# Shaping a minibinder against a SnoaL-like protein

The target was a bacterial SnoaL-like domain-containing protein.

Target sequence: MFTSPNPALNANKQVVYRILRELLDAGHWEKADELLSAEYLQHNPNAQSGRDAVVDYFTKVLKVKPQPLPERLNMKIIAVVAESDLVTVLYPRTVRDPKVAGGSYTTTWYDTWRIKDGKAVEHWDPALLGEVPDLR

Starting binder: QPLGMSFSEIFMALHHGMTIDELEDLLEDVRENPDGLTPDQQEQLIEAIERLLEIARERERRRR

The predicted pose of the binder on its target:
Amino acid sequence: MFTSPNPALNANKQVVYRILRELLDAGHWEKADELLSAEYLQHNPNAQSGRDAVVDYFTKVLKVKPQPLPERLNMKIIAVVAESDLVTVLYPRTVRDPKVAGGSYTTTWYDTWRIKDGKAVEHWDPALLGEVPDLR
Amino acid sequence: QPLGMSFSEIFMALHHGMTIDELEDLLEDVRENPDGLTPDQQEQLIEAIERLLEIARERERRRR
């Protein structure tokens, strides 16, 4: 999923793989300066732009504890699509069905990163205002 | 397994955003059905969810 026969797209997919595996999955946020630009422009309306802001969220608010690097990602992924300088990851998203006690339904989540010079410089997701966390 | 999700999937869901009601349901599920989590992972999730609930409830009381 994180490879391409196109070398530029392959390199961009590999940056995203490291973000998912090393930062999000294993909590090694000390590596963030290798993978995220200082400016890291954030389009999620509940979050602040900047590498320091995302690192602080995971290390100071959530207080994520580092784990050993997994051989395989511990998350389900539908697809990884790369074109131009963008990489999009699609995930299944299970949410509570308000009409069925103990029930759930599946929808989708995505992350899109813009990659420049081996780092993620920009990020999008489908978050709406009023969702927790609100990092502003 | 809370919501049939791994530890990392739950943390990604927290960062994606959840309502107060969803966080309360998840907290109960992590406490009651910790299968697939280590004790350290369970504790870490409980603490994270409680912090998010505290922040969200305080903001609701104050209104933006």
């Amino acid at each position: 999923m994180f490879t391409s026969p196109n070398p530029a797209l392959n390199a961009n997919k590999q940056v995203v793989y490291r973000i998912l595996r090393e930062l999000l999955d294993a909590g090694h946020w000390e590596k963030a300066d290798e993978l995220l630009s200082a400016e890291y422009l954030q389009h999620n309306p509940n979050a602040q732009s900047g590498r320091d802001a995302v690192v602080d969220y995971f290390t100071k608010v959530l207080k994520v504890k580092p784990q050993p690097l997994p051989e395989r990602l511990n998350m389900k992924i539908i697809a990884v699509v790369a074109e131009s300088d963008l990489v999009t990851v699609l995930y299944p998203r299970t949410v509570r069905d308000p009409k069925v006690a103990g029930g759930s339904y599946t929808t989708t989540w995505y992350d899109t990163w813009r990659i420049k010079d081996g780092k993620a410089v920009e990020h999008w997701d489908p978050a709406l205002l009023g969702e927790v966390p609100d990092l502003r | 397994q809370p919501l049939g999700m791994s530890f990392s999937e739950i943390f990604m869901a927290l960062h994606h955003g959840m309502t107060i009601d969803e966080l309360e349901d998840l907290l109960e599920d992590v406490r009651e059905n910790p299968d697939g989590l280590t004790p350290d992972q369970q504790e870490q999730l409980i603490e994270a969810i409680e912090r998010l609930l505290e922040i969200a409830r305080e903001r609701e009381r104050r209104r933006r």

All structures and outcomes described here were predicted by a model, and none was measured in an experiment.

## Helix 3 and the neighbouring hydrophobic contacts

Trial 1 applied D25K+L52Q to the starting binder, the first parent. Binder Asp25 had formed a salt bridge with target Arg96, and Leu52 had rested against target Leu62 and Val132. Predicted affinity fell. The variant could not be placed reliably, but reversing a paired charge and making a hydrophobic contact polar were both plausible costs.

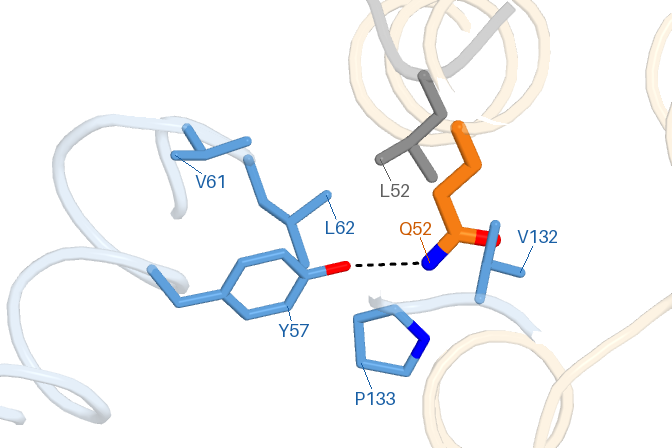
L52Q near target Leu62 and Val132, with the old side chain gray, the new one orange and target residues blue. These views use one predicted model apiece and draw its polar contacts as dashes; the text follows the consensus of the predictions, so the two can differ.

Trial 2, L52V+R59Q, changed the same leucine along with Arg59, which had hydrogen-bonded to the backbone of target Asp134. The variant outperformed the parent in silico and replaced it. Val52 lay against target Val132 and Pro133, Gln59 kept the backbone bond, and binder Arg63 gained a salt bridge to target Asp134. The smaller valine may have let helix 3 settle more comfortably, though neither swap was tested alone.

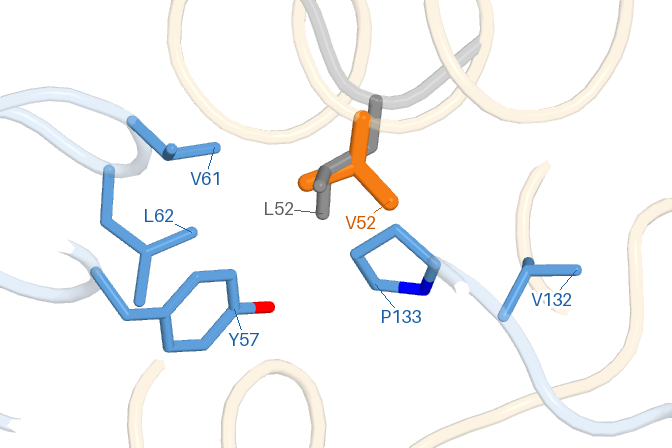
L52V beside target Leu62, Val132 and Pro133.

Trial 3 was M12L+I55F. Binder Met12 had nestled among target Leu24, Met75 and Tyr91, while Ile55 had only grazed target Val61 and Pro133. The modelled interface deteriorated sharply, and no dependable pose emerged. Branched leucine may have fitted less well than flexible methionine, or the phenyl ring may have lacked room.

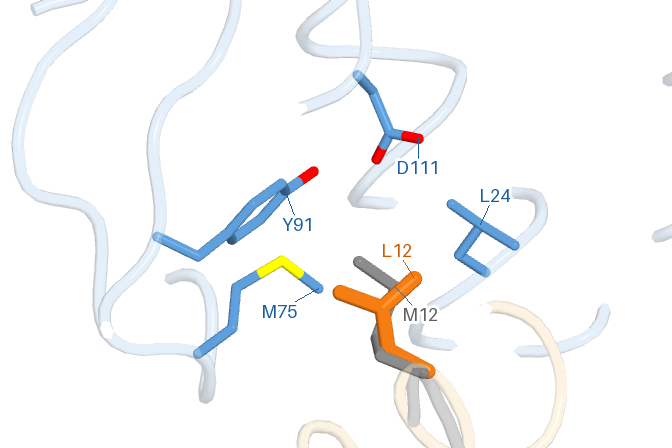
M12L among target Leu24, Met75 and Tyr91.

In trial 4, T19S+V52L, binder Thr19 had been brushing target Gly130 and Val132, and Val52 touching target Val132 and Pro133. The result was expected to be a weaker binder. Leu52 reached target Leu62 again, but binder Gly4, Glu9 and Leu14 lost polar contacts, and Ser19 held no lasting contact. Together with trial 2, this suggested that extra bulk at position 52 disturbed the fit elsewhere.

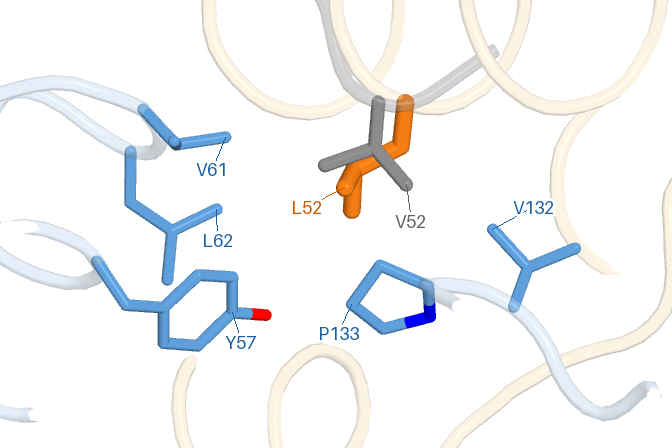
V52L beside target Leu62, Val132 and Pro133.

## Helix 1 and its flanking loops

Trial 5 made H15Y+D21E. Binder His15 had leaned on target Phe58, and Asp21 had scarcely reached target Arg96. Predicted affinity rose, and this design became the parent. Tyr15 contacted target Val54, Tyr57 and Phe58 and hydrogen-bonded to target Gln42, whereas Glu21 had no stable partner. Tyrosine was the likelier contributor, since its ring suited the largely aromatic pocket and its hydroxyl could satisfy a polar group there.

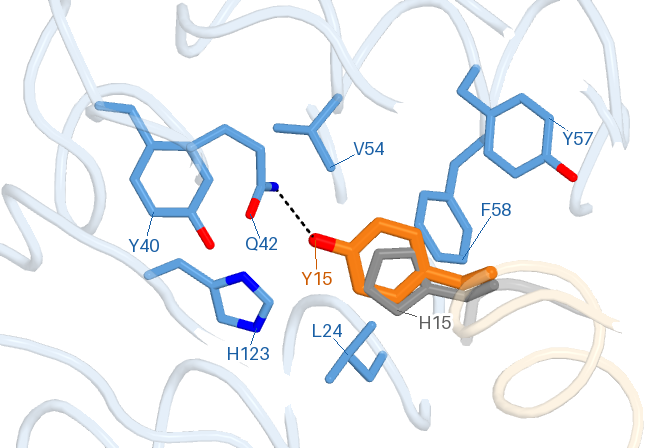
H15Y among target Gln42, Val54, Tyr57 and Phe58.

Trial 6, S6D+M18F, altered the loops at either end of helix 1. Binder Ser6 had hydrogen-bonded to the backbone of target Asn74, and Met18 had paired backbone to backbone with target Val132. The variant underperformed badly in silico and had no trustworthy pose. Aspartate could not donate a hydrogen bond as serine could, and a rigid ring may have displaced the loop around position 18.

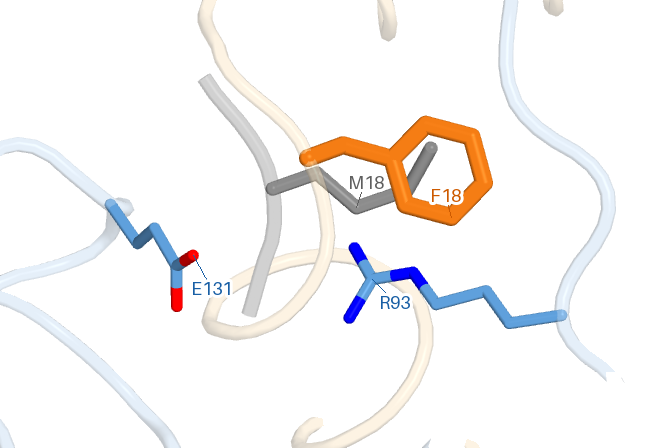
M18F, overlaid on the parent's pose, near target Arg93 and Glu131.

Trial 7 tested F11L+V52Y, where binder Phe11 had covered target Leu62 and Val64, and Val52 had met target Pro133. Predicted affinity fell steeply. Leu11 retained only target Val64. Tyr52 hydrogen-bonded to target Tyr57 and spread across target Val61, Pro133 and Leu135, but binder Ile55 lost target Val61. The added contacts apparently did not repay the lost ring at position 11, a shift of helix 3, or both.

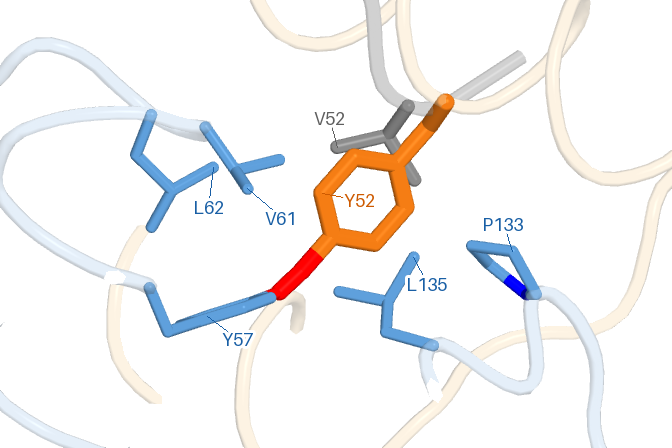
V52Y among target Tyr57, Val61, Pro133 and Leu135.

## Polar contacts along helices 1 and 3

Trial 8 was A48K+R51H. Binder Ala48 had sat against target Leu62, and Arg51 had hydrogen-bonded to the backbones of target Val61 and Leu62. A much weaker binder was expected, and its placement was uncertain. Histidine probably lacked arginine's reach, while lysine may have forced a long, charged chain against a hydrophobic surface.

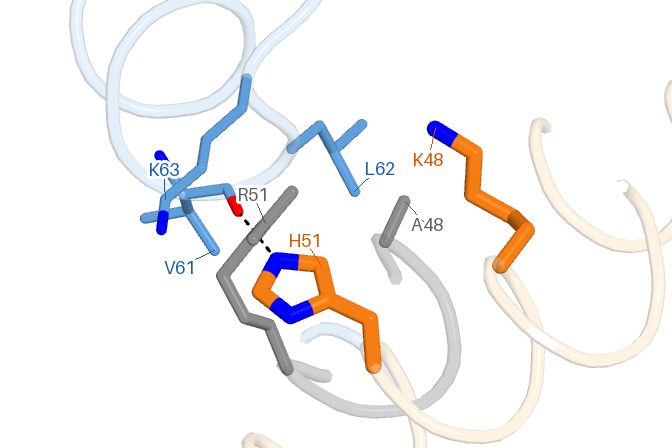
A48K+R51H near target Val61, Leu62 and Lys63.

Trial 9 introduced S8G+D29G. Binder Ser8 had hydrogen-bonded to target Asp25 and touched target Asn74, while binder Asp29 had no consistent contact. The modelled interface deteriorated. Gly8 merely skimmed the target, and the hydrogen bond disappeared. Glycine's flexibility may also have loosened both helices.

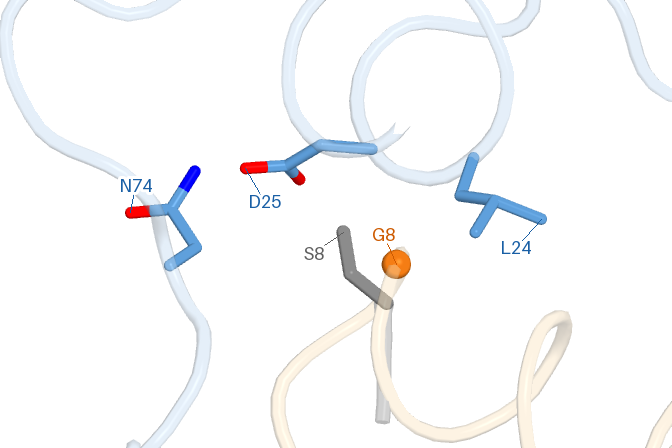
S8G beside target Leu24, Asp25 and Asn74.

Trial 10 combined E9P+R51D. Binder Glu9 had touched target Met75 and held target Lys76 through both its backbone and its charge, while Arg51 had bonded to the target backbone at Val61 and Leu62. Predicted affinity fell a long way, with no reliable complex to inspect. Proline likely distorted helix 1, and aspartate could not replace arginine as a hydrogen-bond donor.

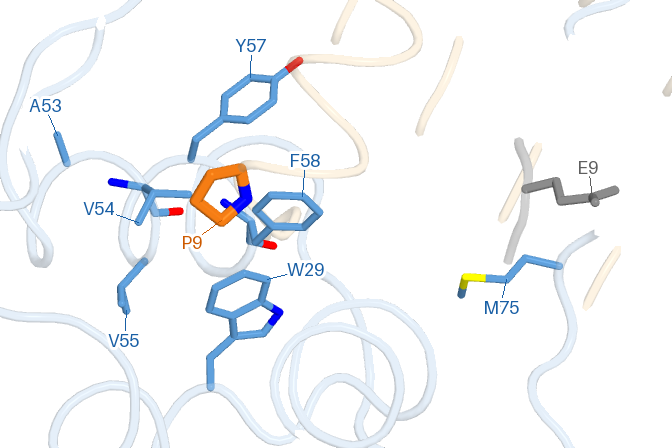
E9P, overlaid on the parent's pose, with target Trp29, Val54, Phe58 and Met75.

In trial 11, F11Y+Q44D, binder Phe11 had been lying on target Leu62 and Val64, and Gln44 on target Lys65. The modelled interface improved, and both swaps were carried forward. Tyr11 preserved the ring's contacts, and Asp44 added a salt bridge to target Lys65. That charge pair offered the simplest explanation, although its effect was not isolated.

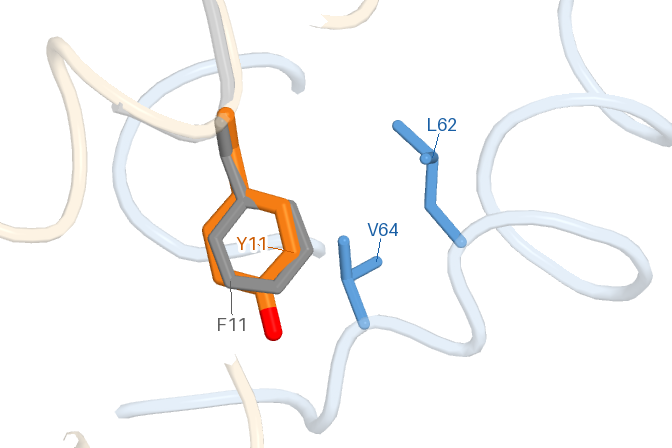
F11Y beside target Leu62 and Val64.

Trial 12, E9K+Y11D, replaced the glutamate paired with target Lys76 and the ring covering target Leu62 and Val64. In silico, the variant underperformed by a wide margin. No convincing pose was found. Lys9 may have been repelled by the target lysine, and Asp11 was probably ill suited to a hydrophobic patch.

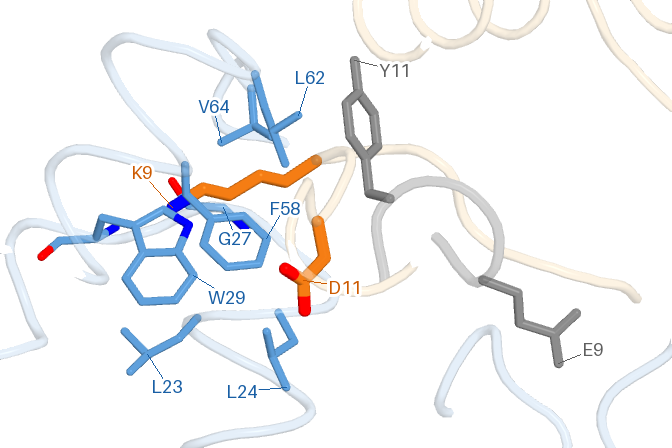
E9K+Y11D, overlaid on the parent's pose, with target Leu24, Trp29, Leu62 and Val64.

Trial 13 made L3I+E9A. Binder Leu3 had rested on target Arg96, and Glu9 had engaged target Met75 and Lys76. Predicted affinity fell sharply, and the binder's position was unresolved. Alanine could supply neither the salt bridge nor the side-chain hydrogen bond, which probably explained part of the loss.

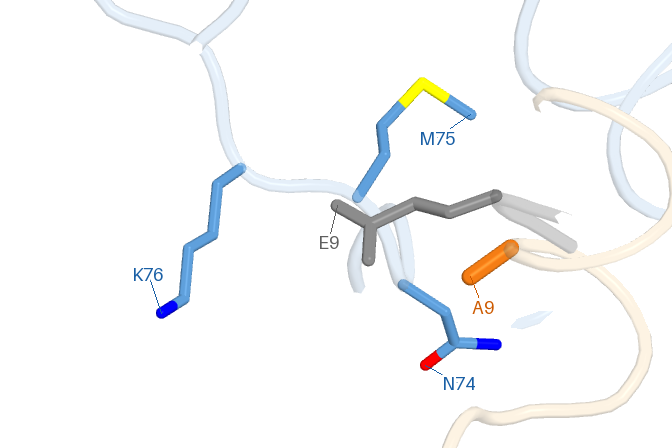
E9A near target Asn74, Met75 and Lys76.

Trial 14, E9A+D25R, removed the same glutamate together with binder Asp25, which had touched target Arg96. This variant was expected to be a weaker binder than the parent. Ala9 made no lasting contact, while Arg25 still lay against target Arg96. Losing Glu9 again looked costly, although the adjacent positive charges may have contributed. The contacts did not explain why the drop was smaller than in trial 13.

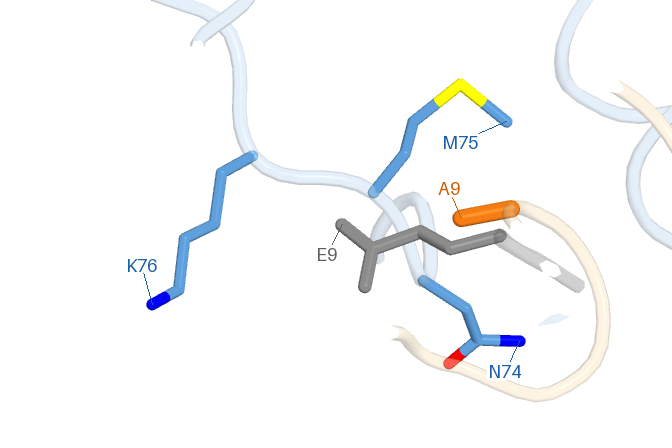
E9A shown with target Met75 and Lys76.

## The strand around target Val95 and the aromatic pocket

Trial 15 was E22Q+L45V. Binder Glu22 had just reached target Val95, and Leu45 had no regular contact with the target. The variant outperformed in silico and became the parent. Gln22 now settled against target Val95, while Val45 stayed uninvolved. A neutral amide may have been easier than a charge to place beside a hydrophobic side chain, though an indirect effect of Val45 remained possible.

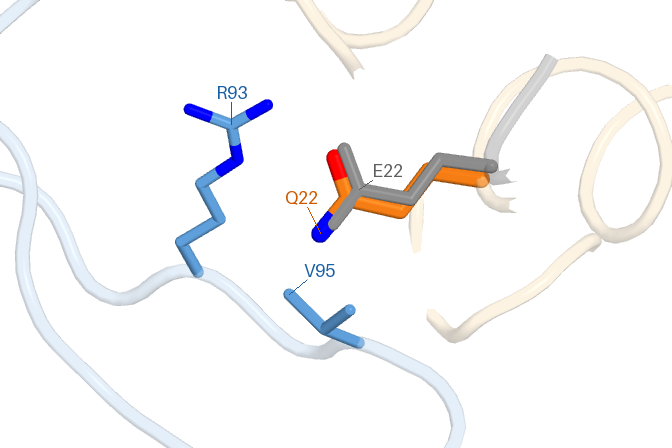
E22Q beside target Arg93 and Val95.

Trial 16 tested Y15M+R63F. Binder Tyr15 had occupied the pocket of target Gln42, Val54, Tyr57 and Phe58, and Arg63 had formed a salt bridge with target Asp134. The modelled interface deteriorated severely, leaving no well-defined pose. Methionine lacked the ring and hydroxyl, and phenylalanine lacked the charge, so either swap could have been responsible.

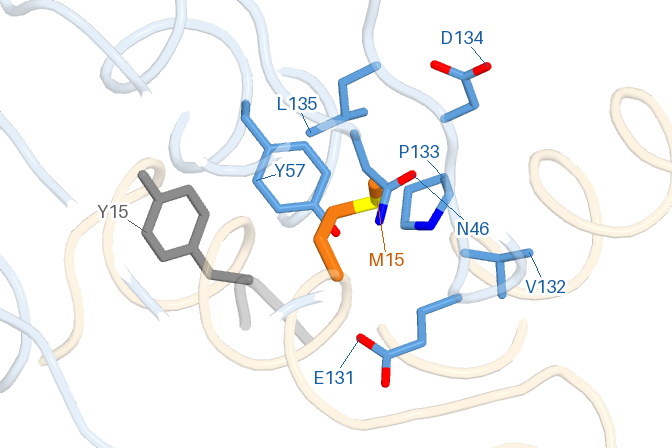
Y15M, overlaid on the parent's pose, with target Tyr57, Val132, Pro133 and Asp134.

In trial 17, L3Y+N33H, binder Leu3 had been grazing target Thr94 and Arg96, and Asn33 had no stable target partner. Predicted affinity was essentially unchanged, so the parent was retained. Tyr3 lay against target Thr94 and His33 stayed free, but binder Asp29 lost a salt bridge to target Arg96. The gain and loss may have cancelled.

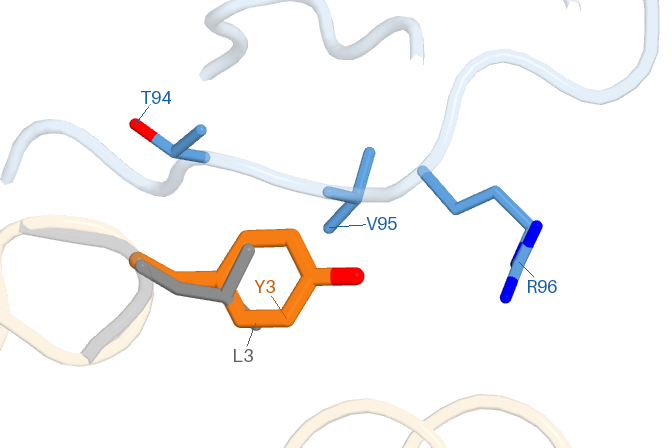
L3Y beside target Thr94, Val95 and Arg96.

Trial 18, L3Y+Q41E, changed the same lightly engaged leucine along with binder Gln41, which had no persistent target contact. The variant underperformed heavily in silico and could not be placed with confidence. Because L3Y had been tolerated in trial 17, suspicion fell on Q41E or the combination, but the contacts offered no explanation.

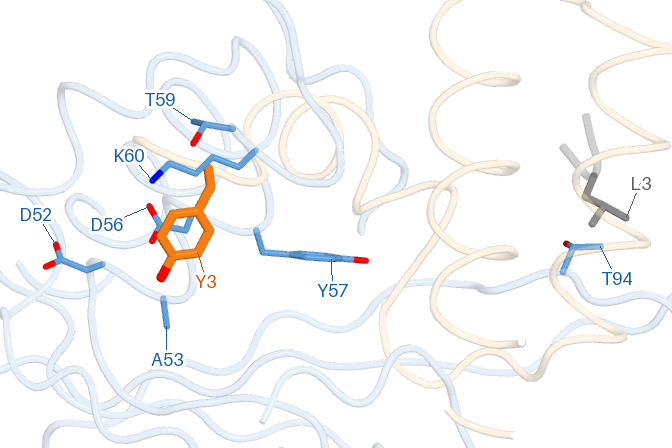
L3Y, overlaid on the parent's pose, with target Asp56, Tyr57, Lys60 and Thr94.

## The whole interface

The best design came from trial 15 and carried F11Y+H15Y+D21E+E22Q+Q44D+L45V+L52V+R59Q. It was expected to be a much stronger binder than the start, and its interface was modelled with confidence.

Final binder: QPLGMSFSEIYMALYHGMTIEQLEDLLEDVRENPDGLTPDQQEDVIEAIERVLEIAREQERRRR

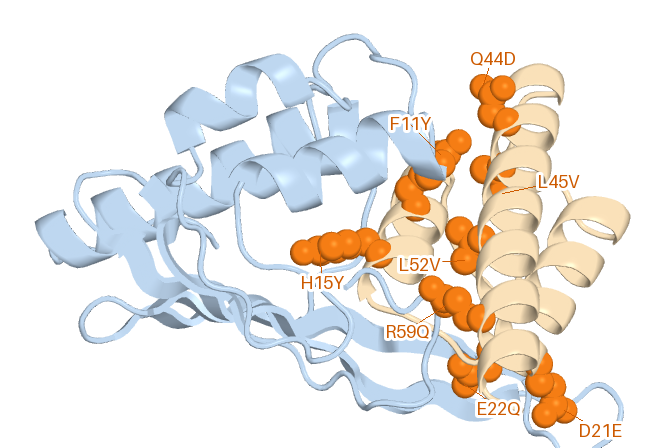
The final complex, with the target pale blue, the binder pale orange and side chains that differ from the start as orange spheres.

On binder helix 1, the predictions favored tyrosine at position 15 for the pocket around target Phe58 and Gln42, an aromatic ring at 11 over target Leu62 and Val64, and methionine at 12 against target Met75 and Tyr91. Nearby, they favored hydrogen-bonding serines at 6 and 8 and glutamate at 9 facing target Lys76. Binder His16 also bonded to target Trp109 and Asp111, but was never varied.

On helix 3, the preferred pattern was a compact valine at 52, arginine at 51 to reach the target backbone, and complementary charges, with binder Asp44 facing target Lys65 and binder Arg63 facing target Asp134. On helix 2, it was neutral Gln22 beside target Val95 and acidic residues around target Arg96.

Since the swaps came in pairs, each preference remained an inference. Overall, the predictions argued against reversing paired charges, placing charges on hydrophobic patches, putting glycine or proline in the helices, and adding bulk at position 52, even when that bulk made new contacts.